# Nanobody mutations against Okubovirus Gp34.63

The target is Gp34.63 from Okubovirus.

Target sequence: MTKHLSNPRLTTADNLRAGELIEFRNGYKEKRGFLWRKKKVVKRSLYRVENIKKEYRSPTVRIHLEDYQTGEQRVVTLACEREMYAFVMEEY

Starting nanobody, numbered sequentially along the chain: QLQLVESGGGLVQAGGSMRLSCAASGTSLIIYNGWHRQAPGKQRELVAKIEFGEISYDDSVKGRFTISRDNTKNTVYLQMNSLKVEDTAVYYCAAIVYGPGGPIYWGQGTQVTVSS

Co-folded model of the target and the binder:
Amino acid sequence: MTKHLSNPRLTTADNLRAGELIEFRNGYKEKRGFLWRKKKVVKRSLYRVENIKKEYRSPTVRIHLEDYQTGEQRVVTLACEREMYAFVMEEY
Amino acid sequence: QLQLVESGGGLVQAGGSMRLSCAASGTSLIIYNGWHRQAPGKQRELVAKIEFGEISYDDSVKGRFTISRDNTKNTVYLQMNSLKVEDTAVYYCAAIVYGPGGPIYWGQGTQVTVSS
């Protein structure tokens, strides 16, 4: 039995659904004038959407996430219109 | 633990077609499937990939090669059409498992030889 992400669903942050998975890129910027002191590492992390809280007429939405790998809880605030891909876990 | 088994390589005339297969076994969450190739004396290069569901191709194969995945067979394919002598290489499938250190797994490679 192998686990797969579904085909991505293009959506906006305020249209995410509990139980969906989303991917974030958690990297450092690699900039220091003419000197490079930090290496840029782009980390792509998968989170399960636990809950979505949108206040009346707010331009932003608060999204409660669980790190798929570690189980750690995270809350992000995103613009409602922010485009993103959502996935469902499939097993065969 | 993930195992990748490649098949489908061989000899083909220029202009011909060939399909490579990469069957995966294991219980891991695969977030990347890719085909890479290495010609003699050259570095291994990406040919086509599916990463978090998004497909992309190297410019040299765009329009001629198609990567696809059959989740029910846990198999990734590379359909190669309009083959050129320059496509001659050992082709490797790769998969990345989601997790700490994001382990990458490689198949053992399959030779594709395109004759003029």

All structures and binding outcomes here are computed predictions, not measurements.

## Gly102Asp

Gly102, in the nanobody's CDR3 loop, has no lasting contact with the target. What does a negatively charged aspartate do there?

Prediction: Affinity is expected to stay about the same, so the starting design remains the running best. Asp102 finds no steady partner either.

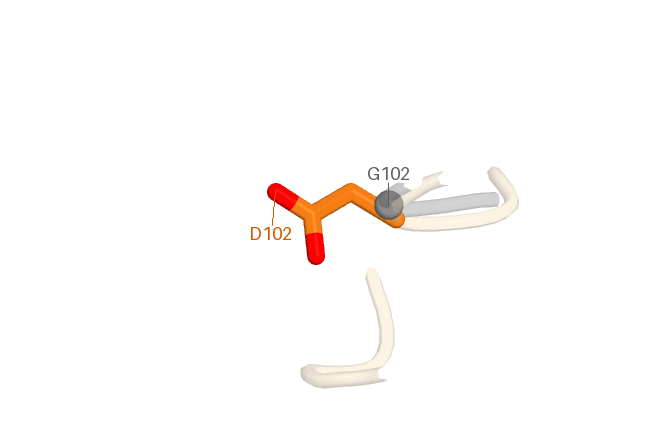
Gly102Asp, with old in gray and new in orange; target residues are blue in close-ups, but none is near enough to draw here. Each close-up shows one of several predicted models, with close polar atoms joined by dashes; the text follows the consensus of the predictions, so the two can differ.

## Ile30Gln

Ile30 in CDR1 rests against the target's Thr2. How does polar glutamine compare?

Prediction: This candidate is predicted to bind worse, and Ile30 stays. No reliable bound arrangement emerges, so Gln30's contacts are unknown. A branched, nonpolar side chain may simply fit against Thr2 better.

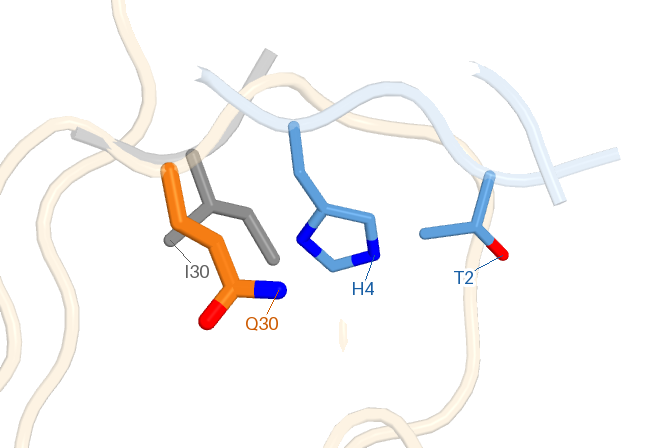
Ile30Gln beside the target's Thr2 and His4.

## Tyr98Phe

Tyr98 in CDR3 lies against the target's Ser45, Leu46 and Tyr68, and hydrogen-bonds to the Leu46 backbone. What happens with phenylalanine, the same ring without the hydroxyl?

Prediction: The mutation is expected to reduce affinity and is set aside. The complex is too uncertain to inspect, but phenylalanine cannot form a side-chain hydrogen bond, which is a plausible cause.

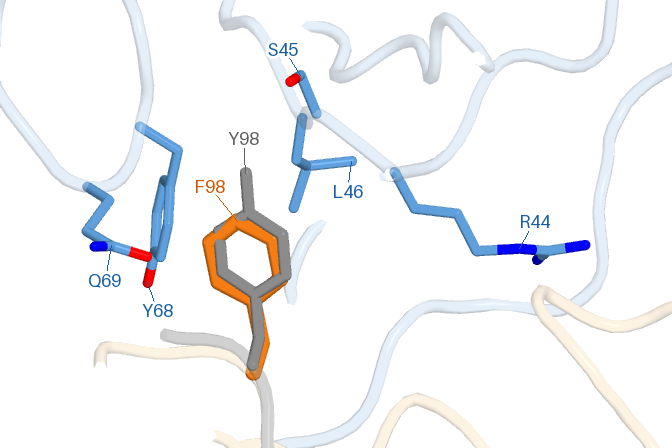
Tyr98Phe with target residues including Ser45, Leu46 and Tyr68.

## Phe52Tyr

Phe52 in CDR2 sits among the target's Leu5, Glu23, Arg44 and Leu46. What does adding a hydroxyl to make tyrosine do?

Prediction: The result is a predicted loss, so Phe52 is retained. The candidate cannot be placed with confidence. The hydroxyl may crowd the site, or be costly to bury beside two leucines.

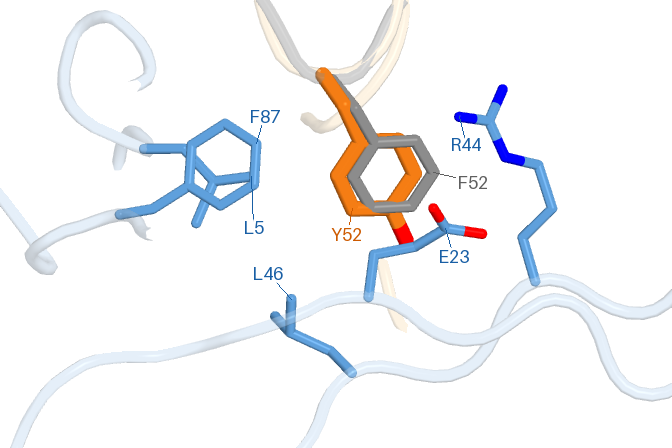
Phe52Tyr laid onto the earlier design's pose, near the target's Leu5, Glu23, Arg44, Leu46 and Phe87.

## Leu29Phe

Leu29 in CDR1 is surrounded by the target's Lys3, His4, Leu5, Tyr68 and Met89. How does the larger phenylalanine fare?

Prediction: Binding is predicted to be worse, and leucine stays. Without a dependable structure the reason is a guess, but a rigid ring may fit poorly in a space shaped for leucine.

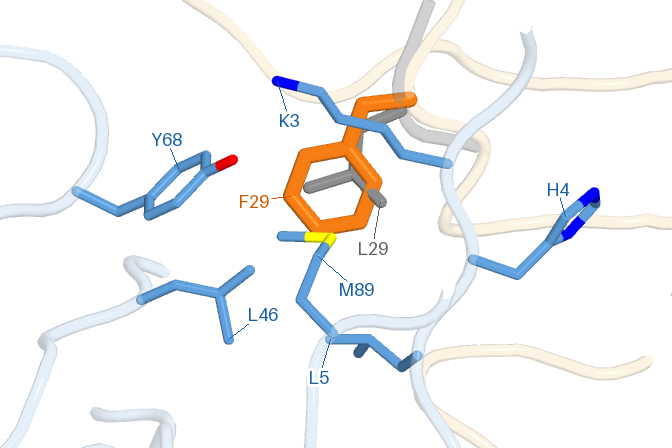
Leu29Phe among the target's Lys3, His4, Leu5, Leu46, Tyr68 and Met89.

## Pro100Leu

Pro100 in CDR3 touches the target's Gln69. What follows when it becomes leucine?

Prediction: Leucine is expected to reduce affinity and is not carried forward. Where this candidate sits is uncertain, so there are no contacts to explain the result.

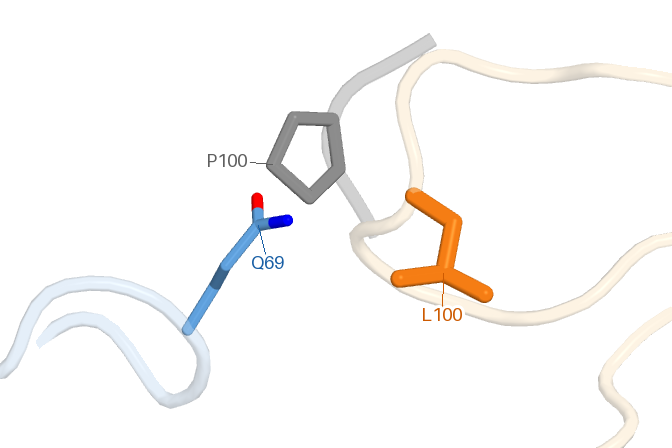
Pro100Leu overlaid on the earlier design's pose, beside the target's Gln69.

## Ser28Gly

Ser28 in CDR1 only grazes the target's Thr2 and Lys3. What is the effect of glycine, which has no side chain?

Prediction: This is a predicted gain, and the candidate becomes the running best. Gly28 forms a backbone-to-backbone hydrogen bond with the target's Lys3, while the nanobody's Gly26 loses its backbone bond to target Thr2. Glycine allows backbone angles that are difficult for other residues, which may help the loop align with the target's N-terminal stretch.

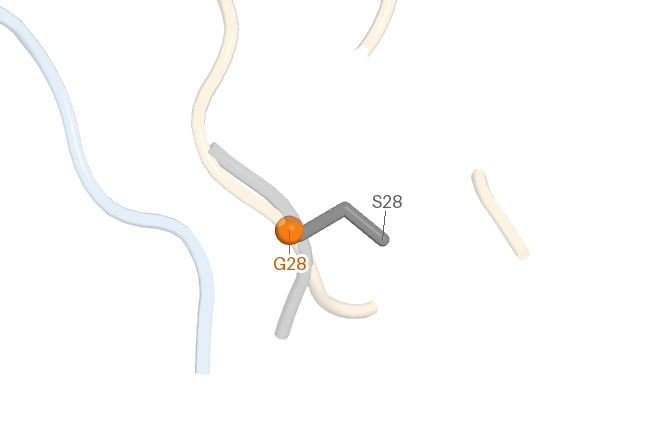
Ser28Gly, with no target residue close enough to be shown.

## Phe52Ser

The nanobody's Phe52 ring meets the target's Leu5, Glu23, Arg44 and Leu46. What if small, polar serine takes its place?

Prediction: The candidate is predicted to bind far worse and is dropped. Its position on the target is unresolved. Serine probably leaves bare the nonpolar surface that the ring covers.

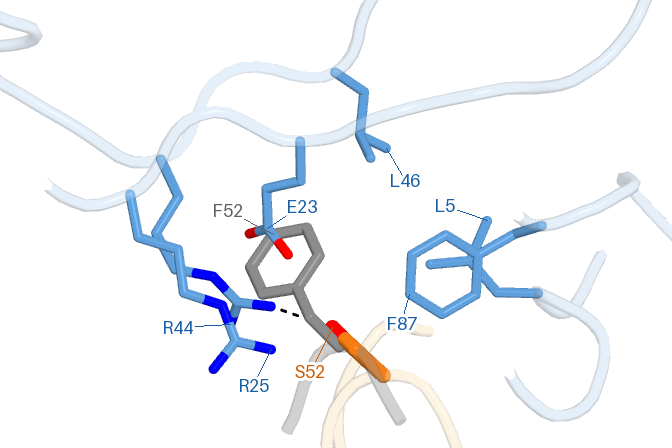
Phe52Ser with target residues including Leu5, Glu23, Arg44 and Leu46.

## Asn33Tyr

Asn33 in CDR1 makes no consistent contact with the target. What does tyrosine do at this position?

Prediction: It is expected to enhance affinity, and joins Gly28 in the running best. Tyr33 both leans on the target's His4 and hydrogen-bonds to it, apparently spanning a gap that asparagine cannot.

The nanobody's framework adjusts too. Arg69 gains a hydrogen bond to target Asn7, Asn74 trades a hydrogen bond to target His4 for packing against it, and Asn71 loses touch with target Tyr92.

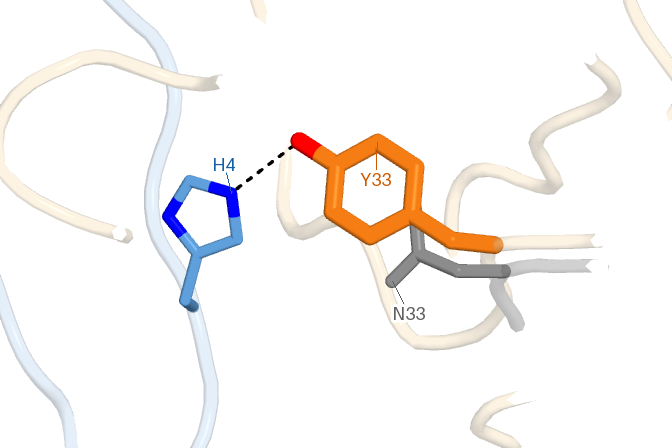
Asn33Tyr next to the target's His4.

## Leu29Ile

The nanobody's Leu29 contacts the target's Lys3, His4, Leu5, Tyr68 and Met89. How does its isomer, isoleucine, compare?

Prediction: A large predicted loss leaves the running best unchanged. Ile29 still reaches Lys3, Tyr68 and Met89, but no longer His4 or Leu5, and the nanobody's Tyr98 also parts from target Tyr68. Isoleucine is equally large but branches closer to the backbone, which suggests that this site is sensitive to shape.

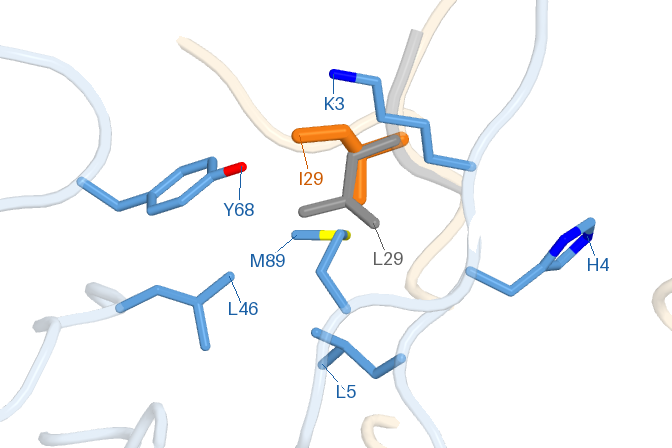
Leu29Ile among the target's Lys3, His4, Leu5, Leu46, Tyr68 and Met89.

## Gly26Gln

In the running best, Gly26 in CDR1 shares a backbone-to-backbone hydrogen bond with the target's Met1. What happens with glutamine here?

Prediction: The mutation is expected to reduce affinity sharply, so glycine stays. Gln26 lacks the Met1 bond and merely brushes target Thr2. At the target's His4, the nanobody's Tyr33 loses its hydrogen bond and Asn74 reverts from packing to hydrogen bonding, while framework Asn71 regains target Tyr92. A side chain here may force the loop into a less suitable shape.

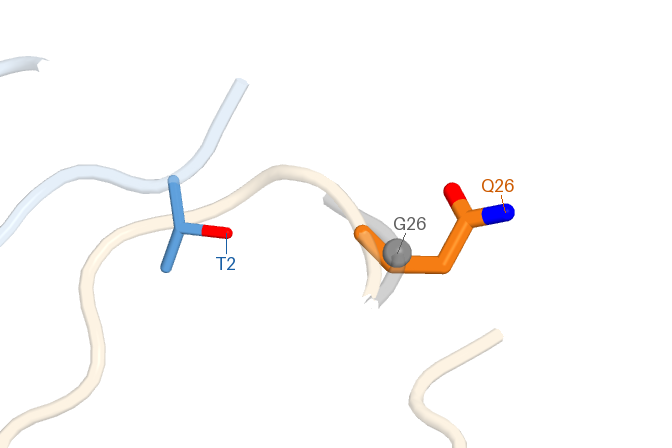
Gly26Gln near the target's Thr2.

## Pro100Phe

The nanobody's Pro100 rests on the target's Gln69. How does aromatic phenylalanine fare instead?

Prediction: Modelled affinity is essentially unchanged, and the running best keeps proline. Phe100 lies against the target's Lys43 instead of Gln69, so one contact may offset the other. Proline's rigidity thus seems dispensable, and losing it is unlikely to explain the leucine result alone.

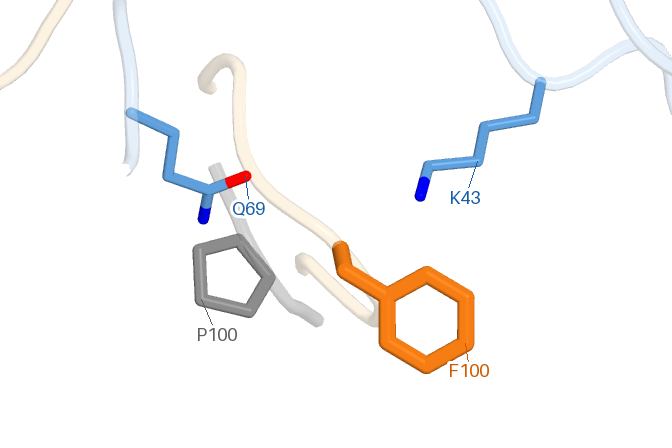
Pro100Phe with the target's Lys43 and Gln69.

## Tyr98Arg

The nanobody's Tyr98 touches the target's Ser45, Leu46 and Tyr68 and bonds to the Leu46 backbone. What does long, positively charged arginine do there?

Prediction: This candidate is predicted to bind far worse and is discarded. No trustworthy complex results. Arginine can donate hydrogen bonds, but probably cannot reproduce tyrosine's pairing of a packed ring with a precisely placed hydroxyl. Its charge may also be unwelcome near the target's Lys43 and Arg44.

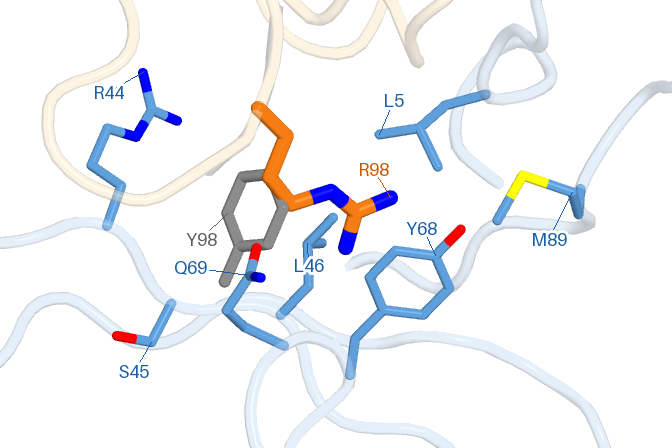
Tyr98Arg laid onto the earlier design's pose, with target residues including Arg44, Ser45, Leu46 and Tyr68.

## Ile31Trp

Ile31 in CDR1 sits against the target's Leu5 in the running best. What is the effect of tryptophan?

Prediction: There is a predicted loss, and Ile31 is kept. Despite its size, Trp31 makes only glancing contact with Leu5. Elsewhere, the hydrogen bond to target Thr2 passes from the nanobody's Asn74 to its Gly26 backbone, and its Asn71 meets target Tyr92. The bulky ring may be shifting the loop.

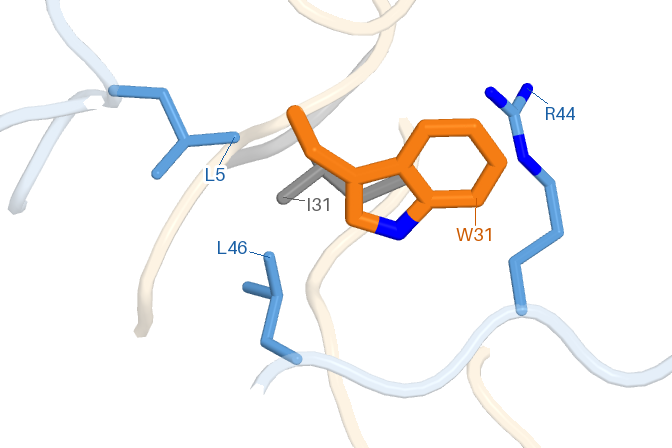
Ile31Trp with the target's Leu5, Arg44 and Leu46.

## Phe52Val

The nanobody's Phe52 now touches the target's Phe87 as well as Leu5, Glu23, Arg44 and Leu46. How does valine, smaller but still nonpolar, compare?

Prediction: Valine is expected to reduce affinity greatly, so phenylalanine remains. Val52 reaches only Leu5 and Phe87, and the nanobody's Ile31 loses its own contact with Leu5. Taken with serine and tyrosine, this suggests that the site needs a side chain both broad and nonpolar.

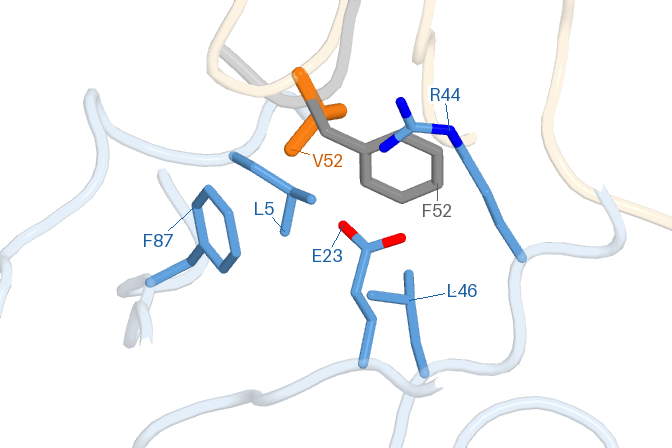
Phe52Val among the target's Leu5, Glu23, Arg44, Leu46 and Phe87.

## Gly102Asp, with Gly28 and Tyr33 present

Gly102 in CDR3 still has no steady partner on the target. What does aspartate do in the current running best?

Prediction: The candidate is predicted to bind better and becomes the running best. Asp102 forms a salt bridge with the target's Lys43, although the nanobody's Glu51 loses its bridge to target Arg44 and its Ile31 leaves target Leu5. The same mutation is neutral in the starting design, so the two CDR1 changes may seat the nanobody with Lys43 in reach. Their separate roles in this are untested.

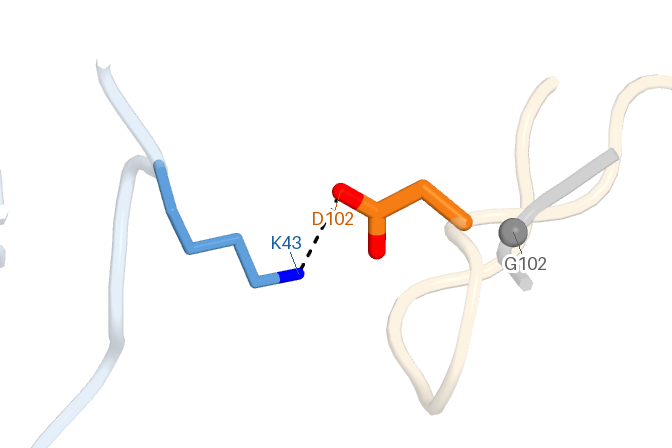
Gly102Asp beside the target's Lys43.

## Ser28Gly, Asn33Tyr and Gly102Asp together

The best design overall carries these three mutations and is predicted to bind far better than the start. Confidence in its modelled interface is moderate.

Final sequence: QLQLVESGGGLVQAGGSMRLSCAASGTGLIIYYGWHRQAPGKQRELVAKIEFGEISYDDSVKGRFTISRDNTKNTVYLQMNSLKVEDTAVYYCAAIVYGPGDPIYWGQGTQVTVSS

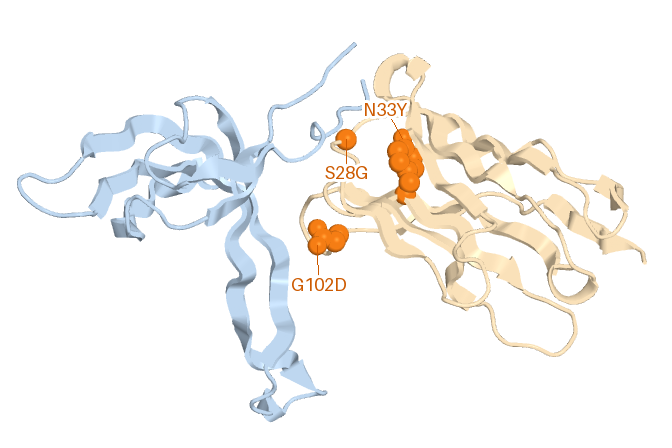
The whole final complex, with the target pale blue, the nanobody pale orange and the side chains that differ from the start as orange spheres.

## What does this target want from a binder?

The predictions favor a CDR1 that follows the target's N-terminus backbone to backbone, with Gly26 bonding to target Met1, and Gly28 and Ile30 to target Lys3. In that loop they prefer leucine's particular shape at 29, nonpolar isoleucine at 30, and a tyrosine at 33 that reaches target His4. Framework residues Arg69, Asn71, Thr72 and Asn74 add contacts, though no candidate varies them.

Around the target's strand from Lys43 to Leu46, the predictions favor a broad nonpolar ring at nanobody position 52 and a tyrosine, hydroxyl included, at 98. With Gly28 and Tyr33 in place, they also favor aspartate at 102 to pair with Lys43. Position 100 accepts proline or phenylalanine more readily than leucine.

The changes most worth avoiding, by predicted cost, are serine or valine at 52, isoleucine at 29, glutamine at 26 and arginine at 98. Added bulk at 29 or 31 and added polarity at 30 or 52 are also expected to weaken binding.